An aspartate on a helix of the target sits at the heart of this site, where a nanobody's framework and CDR3 meet it together. The target is a glutathione S-transferase N-terminal domain-containing protein from Neisseriaceae. Nothing here is measured: structures and outcomes alike come from computer prediction.

Target: MKDFTLYTVPQSRGGMVLWMLEECGADYDTVVLSYDSVKSLDYLAVNPMGKVPALKHRGQVLTESAAIVTYLAEQFPEKNLIPAVGSEERGQYYR

Starting nanobody: QVQLVESGGGLVQPGRSLRLSCAASGYTVSLYTMAWYRQAPGKQRELVASIDTYGRLLYADSVKGRFTISRDNGKNTVYLQMNSLKPEDTAVYYCNVIFDPYWGQGTQVTVSS

Computed backbone of the complex, before any changes:
Amino acid sequence: MKDFTLYTVPQSRGGMVLWMLEECGADYDTVVLSYDSVKSLDYLAVNPMGKVPALKHRGQVLTESAAIVTYLAEQFPEKNLIPAVGSEERGQYYR
Amino acid sequence: QVQLVESGGGLVQPGRSLRLSCAASGYTVSLYTMAWYRQAPGKQRELVASIDTYGRLLYADSVKGRFTISRDNGKNTVYLQMNSLKPEDTAVYYCNVIFDPYWGQGTQVTVSS
């Protein structure tokens, strides 16, 4: 089992979280869902809101892409990453 | 190696109860959304009940009010208490981490007159 699990659909805000996981060098897996499978009983058992992206880490499930990116920056402070405040609002990262 | 072992199945009459156990080794059940599934002959495997890392419970409509999922973190074990059993509950029952592709042998539950 990997340290992080990202729940996402293709071509979604989950791409920003995926990019952040790569920048952090995080140990992660990805569960790729469809827009139909985010409504499944299986996904609702993980995330009752039925939305993506969601990130599981150490028994916690975090939602909202901006909050997830901020959390990841806090987990890897040695990387000095700049958390995005909503991907549509900023559009880029600094080192 | 990660392993989940289901037990507690059997042949029972309608209206009776069974308690299934899922003993885990190789990971901590409280850190994952754990679920019970069942598969009747000729049917697809379906989620029956789940317990998430916060203790939130979810049940399929067909078992609500009759089945209860629970977790004992000290024993690293997940349970399914099945009350008021019906013939349509007949299936192989599996325990798994949600979205994990590896399945155990399961435990057979047969509800029959």

Numbering runs sequentially along each chain, not by an antibody scheme. The aspartate is D42, which hydrogen-bonds to binder Y37. Each round mutates the current lead, initially the starting nanobody.

How does predicted binding shift, if at all, with D100S? Binder D100, in CDR3, only grazes target M1. There is essentially no shift, and the lead stands. Serine makes no lasting contact, suggesting that this position contributes little.

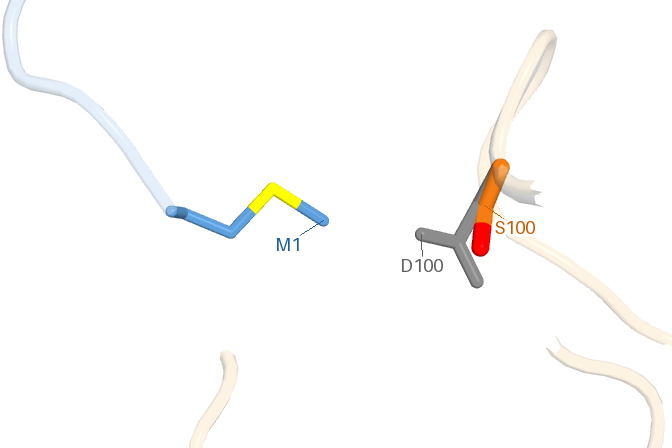
D100S near target M1, with the old side chain gray, the new one orange and target residues blue. The close-ups each come from a single predicted structure, whose polar contacts are dashed; some don't hold up in repeat predictions, and the text doesn't count them.

Before I98L goes on the order sheet, is it expected to hurt binding? Binder I98, in CDR3, rests against target D42 and V46. Yes, predicted binding suffers badly, and the mutation is dropped. No reliable pose emerges. Leucine is the same size as isoleucine but branches farther from the backbone, so shape probably matters here.

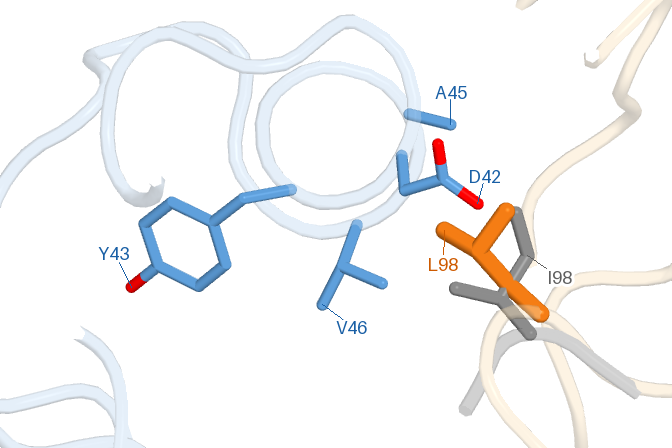
I98L, overlaid on the earlier pose, with target D42, A45 and V46.

Is Y32F/I98H a neutral change? Binder Y32, in CDR1, lies against target M1 and K56, and I98 against D42 and V46. No, it is predicted to be very detrimental, and the lead stays. The variant cannot be placed with confidence. Either the missing hydroxyl or the polar ring at 98 could be responsible.

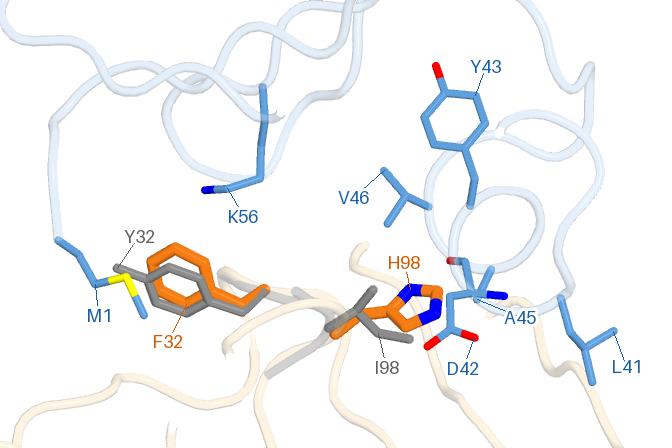
Y32F/I98H, overlaid on the earlier pose, with target M1, D42, V46 and K56.

Is S50W/F99Y better, worse or a tie? Binder S50, in CDR2, brushes target A45, while F99, in CDR3, nestles among Y7, V31, L33, D42, Y43 and V46. Far worse, by prediction, so the pair is set aside. With both side chains enlarged and no trustworthy pose, this round cannot assign blame.

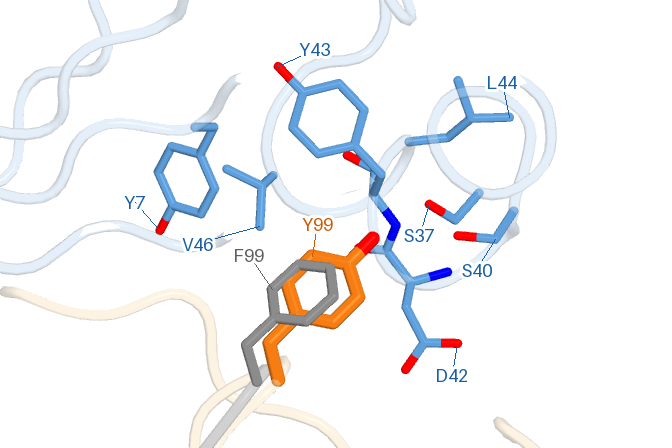
F99Y from the double mutant, overlaid on the earlier pose, with target Y7, D42, Y43 and V46.

Which way does T33K move binding, if at all? Binder T33, in CDR1, sits against target A45. Predicted binding falls sharply, and threonine stays. No convincing complex forms in the model, perhaps because a long, charged lysine fits poorly against this nonpolar patch of helix.

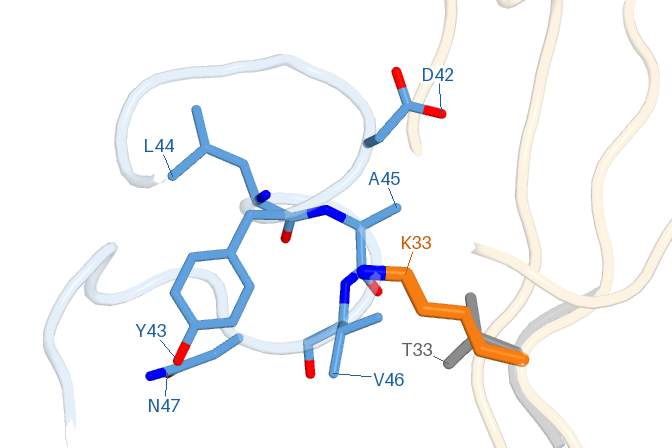
T33K, overlaid on the earlier pose, with target D42, A45 and V46.

Would F99Y alone hurt binding? Binder F99 fills the pocket lined by target Y7, V31, L33, D42, Y43 and V46. No, it is predicted to help, and the variant becomes the current lead. Tyrosine keeps that packing and adds a hydrogen bond to the backbone of Y43, the likely source of the gain. This points to S50W as the trouble in the earlier pair.

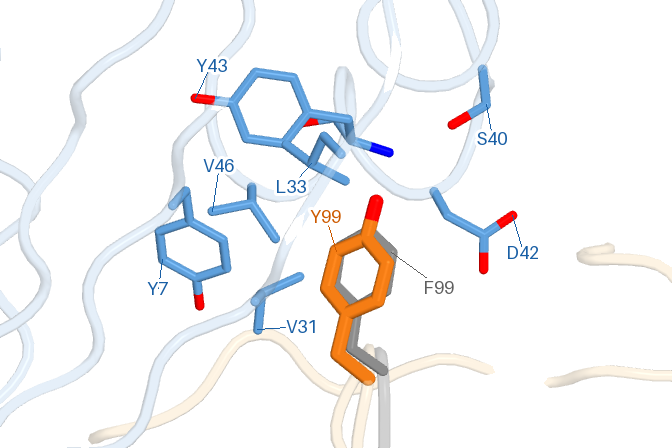
F99Y among target Y7, V31, L33, D42, Y43 and V46.

Is I98V neutral for binding? Binder I98 packs against target D42 and V46. No, it is predicted to be beneficial and is carried forward. Valine holds the same contacts, while binder T33 gains target V46 and binder L58 loses target A45. Keeping isoleucine's branch at the beta carbon with less bulk may let the surfaces settle together.

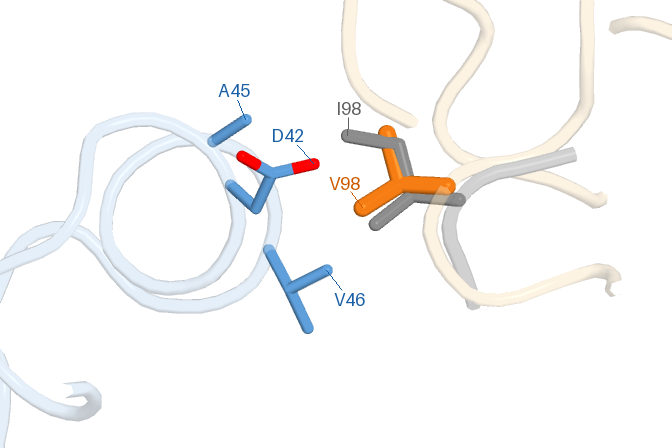
I98V with target D42, A45 and V46.

Where does Y27F/T33I land: better, worse or tied? In binder CDR1, Y27 has no lasting contact, and T33 touches target A45 and V46. Better, in the prediction, and both mutations join the lead. F27 reaches target M1, and I33 keeps threonine's partners, though binder V98 loses V46. Both remove a hydroxyl, plausibly suiting nonpolar neighbors, but neither can be credited separately.

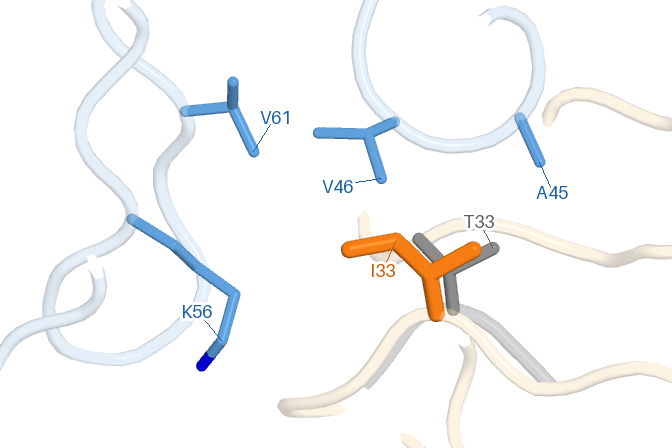
T33I from the double mutant, with target A45, V46, K56 and V61.

Does binding shift with S50Y? Binder S50 makes only glancing contact with target A45. The predicted shift is steeply downward, so serine remains. No dependable pose is found. As with tryptophan, there may simply be no room for a ring.

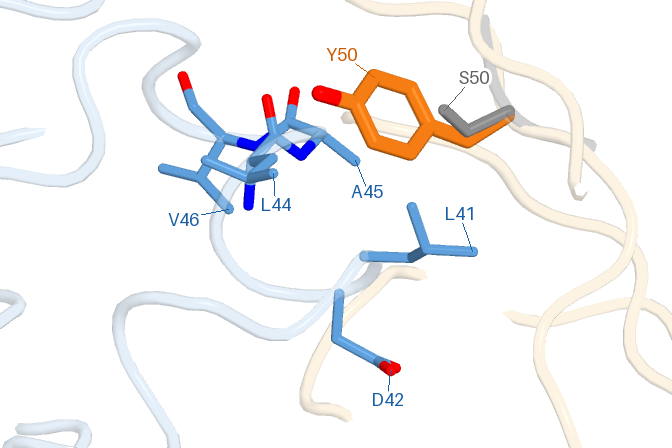
S50Y, overlaid on the earlier pose, with target L41, D42 and A45.

Would ordering Y99H cost any binding? Binder Y99 fills its pocket and bonds to the backbone of target Y43. Yes, a great deal by prediction, and the lead is unchanged. Histidine hydrogen-bonds to target Y7 but packs only against Y7 and D42, and binder L31 and Y32 lose target K56. The smaller, more polar ring apparently underfills the pocket.

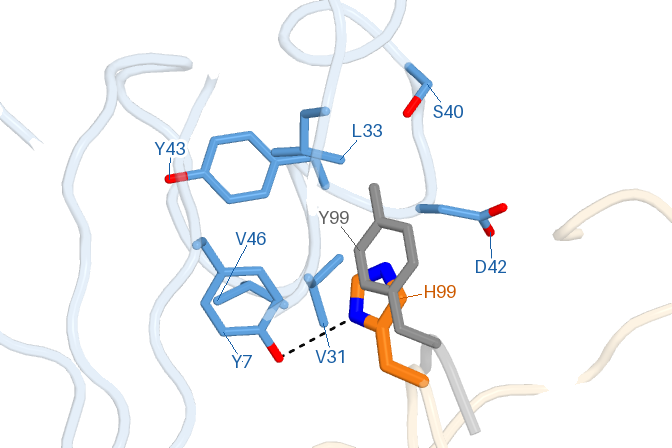
Y99H among target Y7, V31, L33, D42, Y43 and V46.

Does L31Y leave binding as it is? Binder L31, in CDR1, touches target G59 and hydrogen-bonds through its backbone to K56. No, it is predicted to be detrimental and is not kept. Tyrosine still meets G59, but the K56 bond disappears, perhaps because the larger ring displaces the loop.

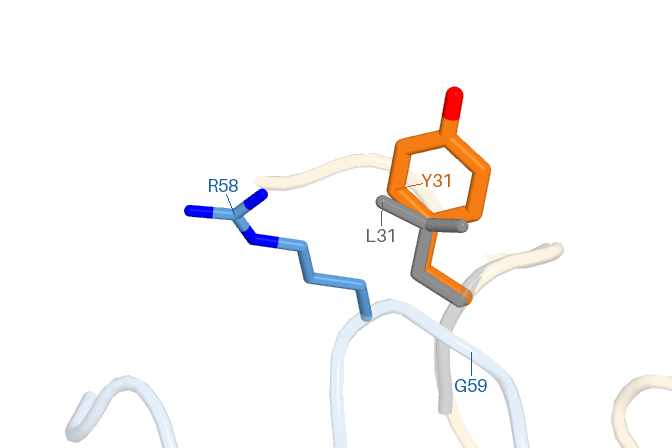
L31Y beside target R58 and G59.

Better, worse or level with S50N? Binder S50 lies just within reach of target A45. Much worse, as modelled, and the lead holds. Again there is no credible pose. Even a modest, polar enlargement fares poorly, suggesting a tight space around serine.

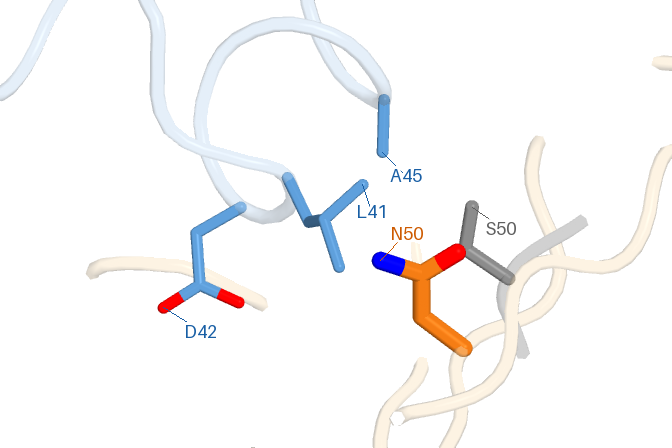
S50N with target L41, D42 and A45.

What does V98H do to binding? Binder V98 leans on target D42. Predicted binding drops heavily, so valine is retained. The variant has no well-defined pose. Histidine could have sufficed to spoil Y32F/I98H, and its result fits a preference for compact, beta-branched residues here.

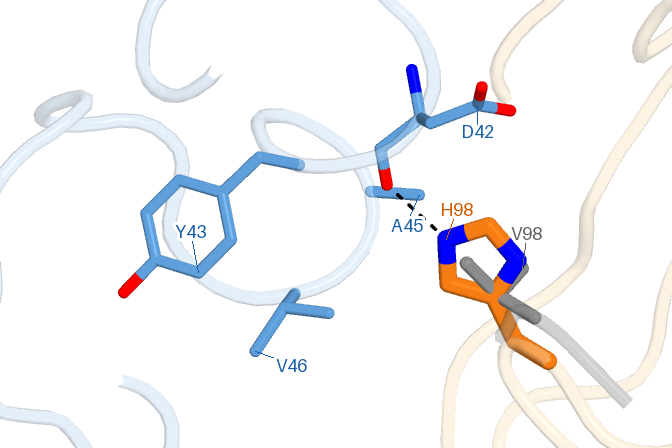
V98H with target D42, Y43, A45 and V46.

Is L31I/Y99H likely to harm binding? Binder L31 meets target K56 and G59, and Y99 occupies the pocket beside Y43. Yes, the predicted harm is severe, and neither mutation is adopted. I31 forms a backbone-to-backbone hydrogen bond with G59, but H99 again reaches only Y7 and D42. Binder Y37 and Y54 lose their bonds to target D42 and V61. Histidine's earlier result could explain the decline, leaving isoleucine's own effect unknown.

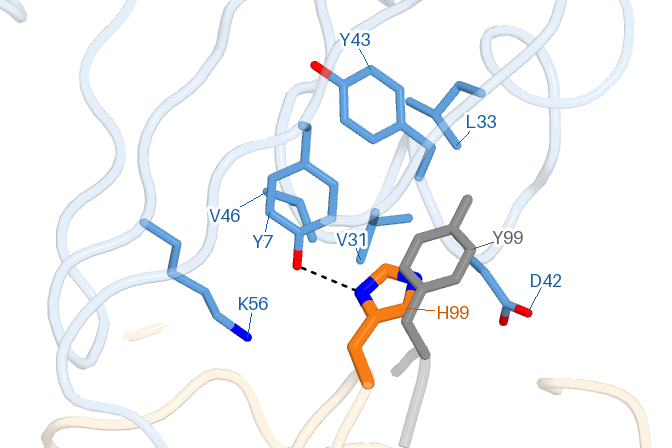
Y99H from the double mutant, with target Y7, D42, Y43 and K56.

Does Y54N/Y99F count as neutral? Binder Y54, in CDR2, hydrogen-bonds to the backbone of target V61, and Y99 to that of Y43. No, it is predicted to be strongly detrimental, and both tyrosines stay. N54 merely skims target Q60, F99 keeps the pocket packing without the bond, and binder F27 loses target M1. Giving up both backbone bonds probably matters, though asparagine's share is not isolated.

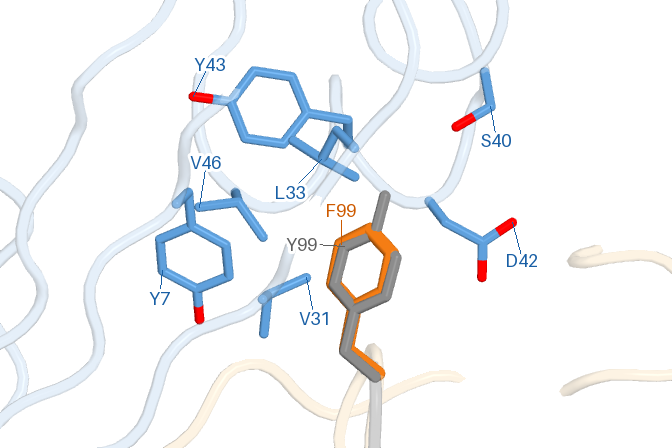
Y99F from the double mutant, among target Y7, V31, L33, Y43 and V46.

Should Y32I be tagged better, worse or tie? Binder Y32 spans target M1 and K56. Far worse, in the model, and it is discarded. Isoleucine keeps only M1, while binder L31 loses target K56 and G59, and Y54 its bond to V61. The aromatic ring may brace both loops against this edge of the site.

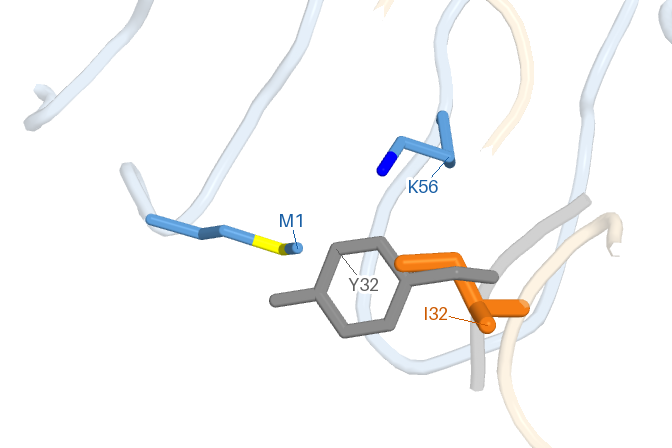
Y32I with target M1 and K56.

How does binding respond to L58F/V97S? Binder L58, in CDR2, packs against target L41 and L44, and V97, in CDR3, grazes M1. The prediction shifts far downward, and the lead stands. Without a reliable pose, crowding by phenylalanine cannot be told apart from loss of valine's support for CDR3.

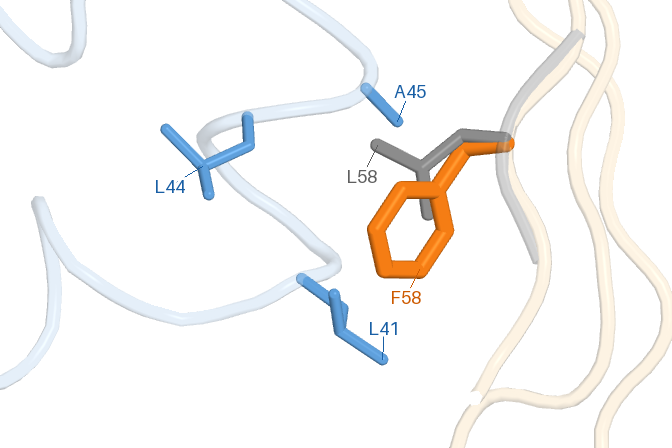
L58F from the double mutant, overlaid on the earlier pose, with target L41, L44 and A45.

Before ordering I33A/T53Y, should we expect weaker binding? Binder I33 covers target A45 and V46, and T53, in CDR2, touches G59 and hydrogen-bonds to its backbone. Yes, predicted binding suffers, and the pair is left out. A33 keeps only V46, which binder V98 also regains. Y53 lies against G59 and Q60 without the bond. Either the thinner packing or the missing bond could explain the loss.

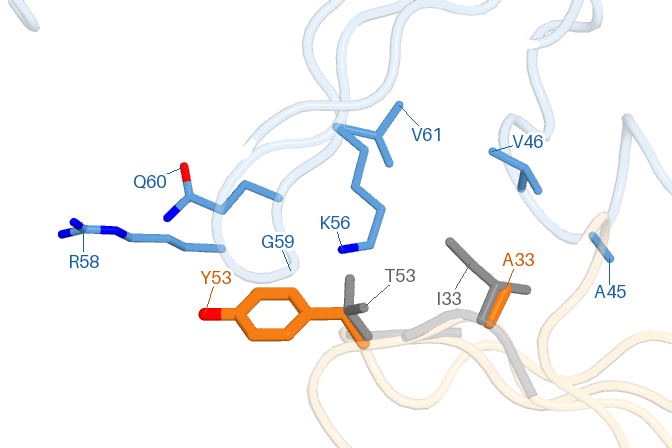
I33A/T53Y with target A45, V46, G59 and Q60.

The best design overall carries Y27F/T33I/I98V/F99Y. It is predicted to bind far better than the start, with a confidently modelled interface.

Final nanobody: QVQLVESGGGLVQPGRSLRLSCAASGFTVSLYIMAWYRQAPGKQRELVASIDTYGRLLYADSVKGRFTISRDNGKNTVYLQMNSLKPEDTAVYYCNVVYDPYWGQGTQVTVSS

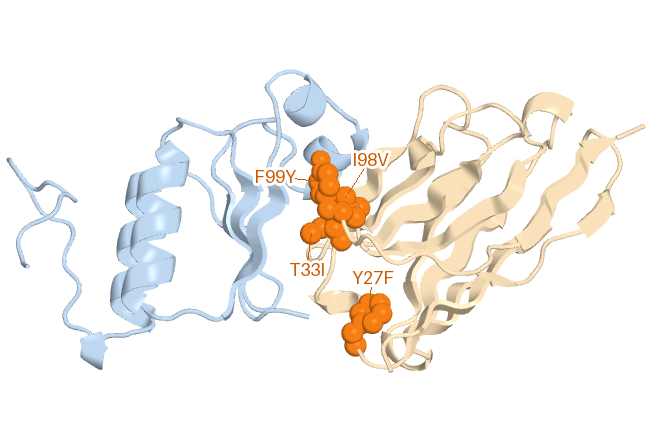
The final complex, with the target pale blue, the binder pale orange and side chains that differ from the start as orange spheres.

What, then, does this target want? The predictions favor tyrosine at binder position 99, filling the pocket around target Y7, V31, L33 and V46 while bonding to the Y43 backbone. Against the helix, they favor compact, beta-branched side chains, valine at 98 and isoleucine at 33, with a small serine at 50. Isoleucine's support comes jointly with F27, which meets target M1.

Toward target K56, G59 and V61, they favor keeping binder L31, aromatic Y32 and the hydrogen-bonding T53 and Y54, although the last two are changed only in pairs. Binder Y37, L47, R56 and L58 complete the contact with target L41, D42, L44 and P48, and position 100 accepts aspartate or serine. The predictions argue against enlarging 50, and against leucine or histidine at 98, histidine at 99, lysine at 33, tyrosine at 31 and isoleucine at 32.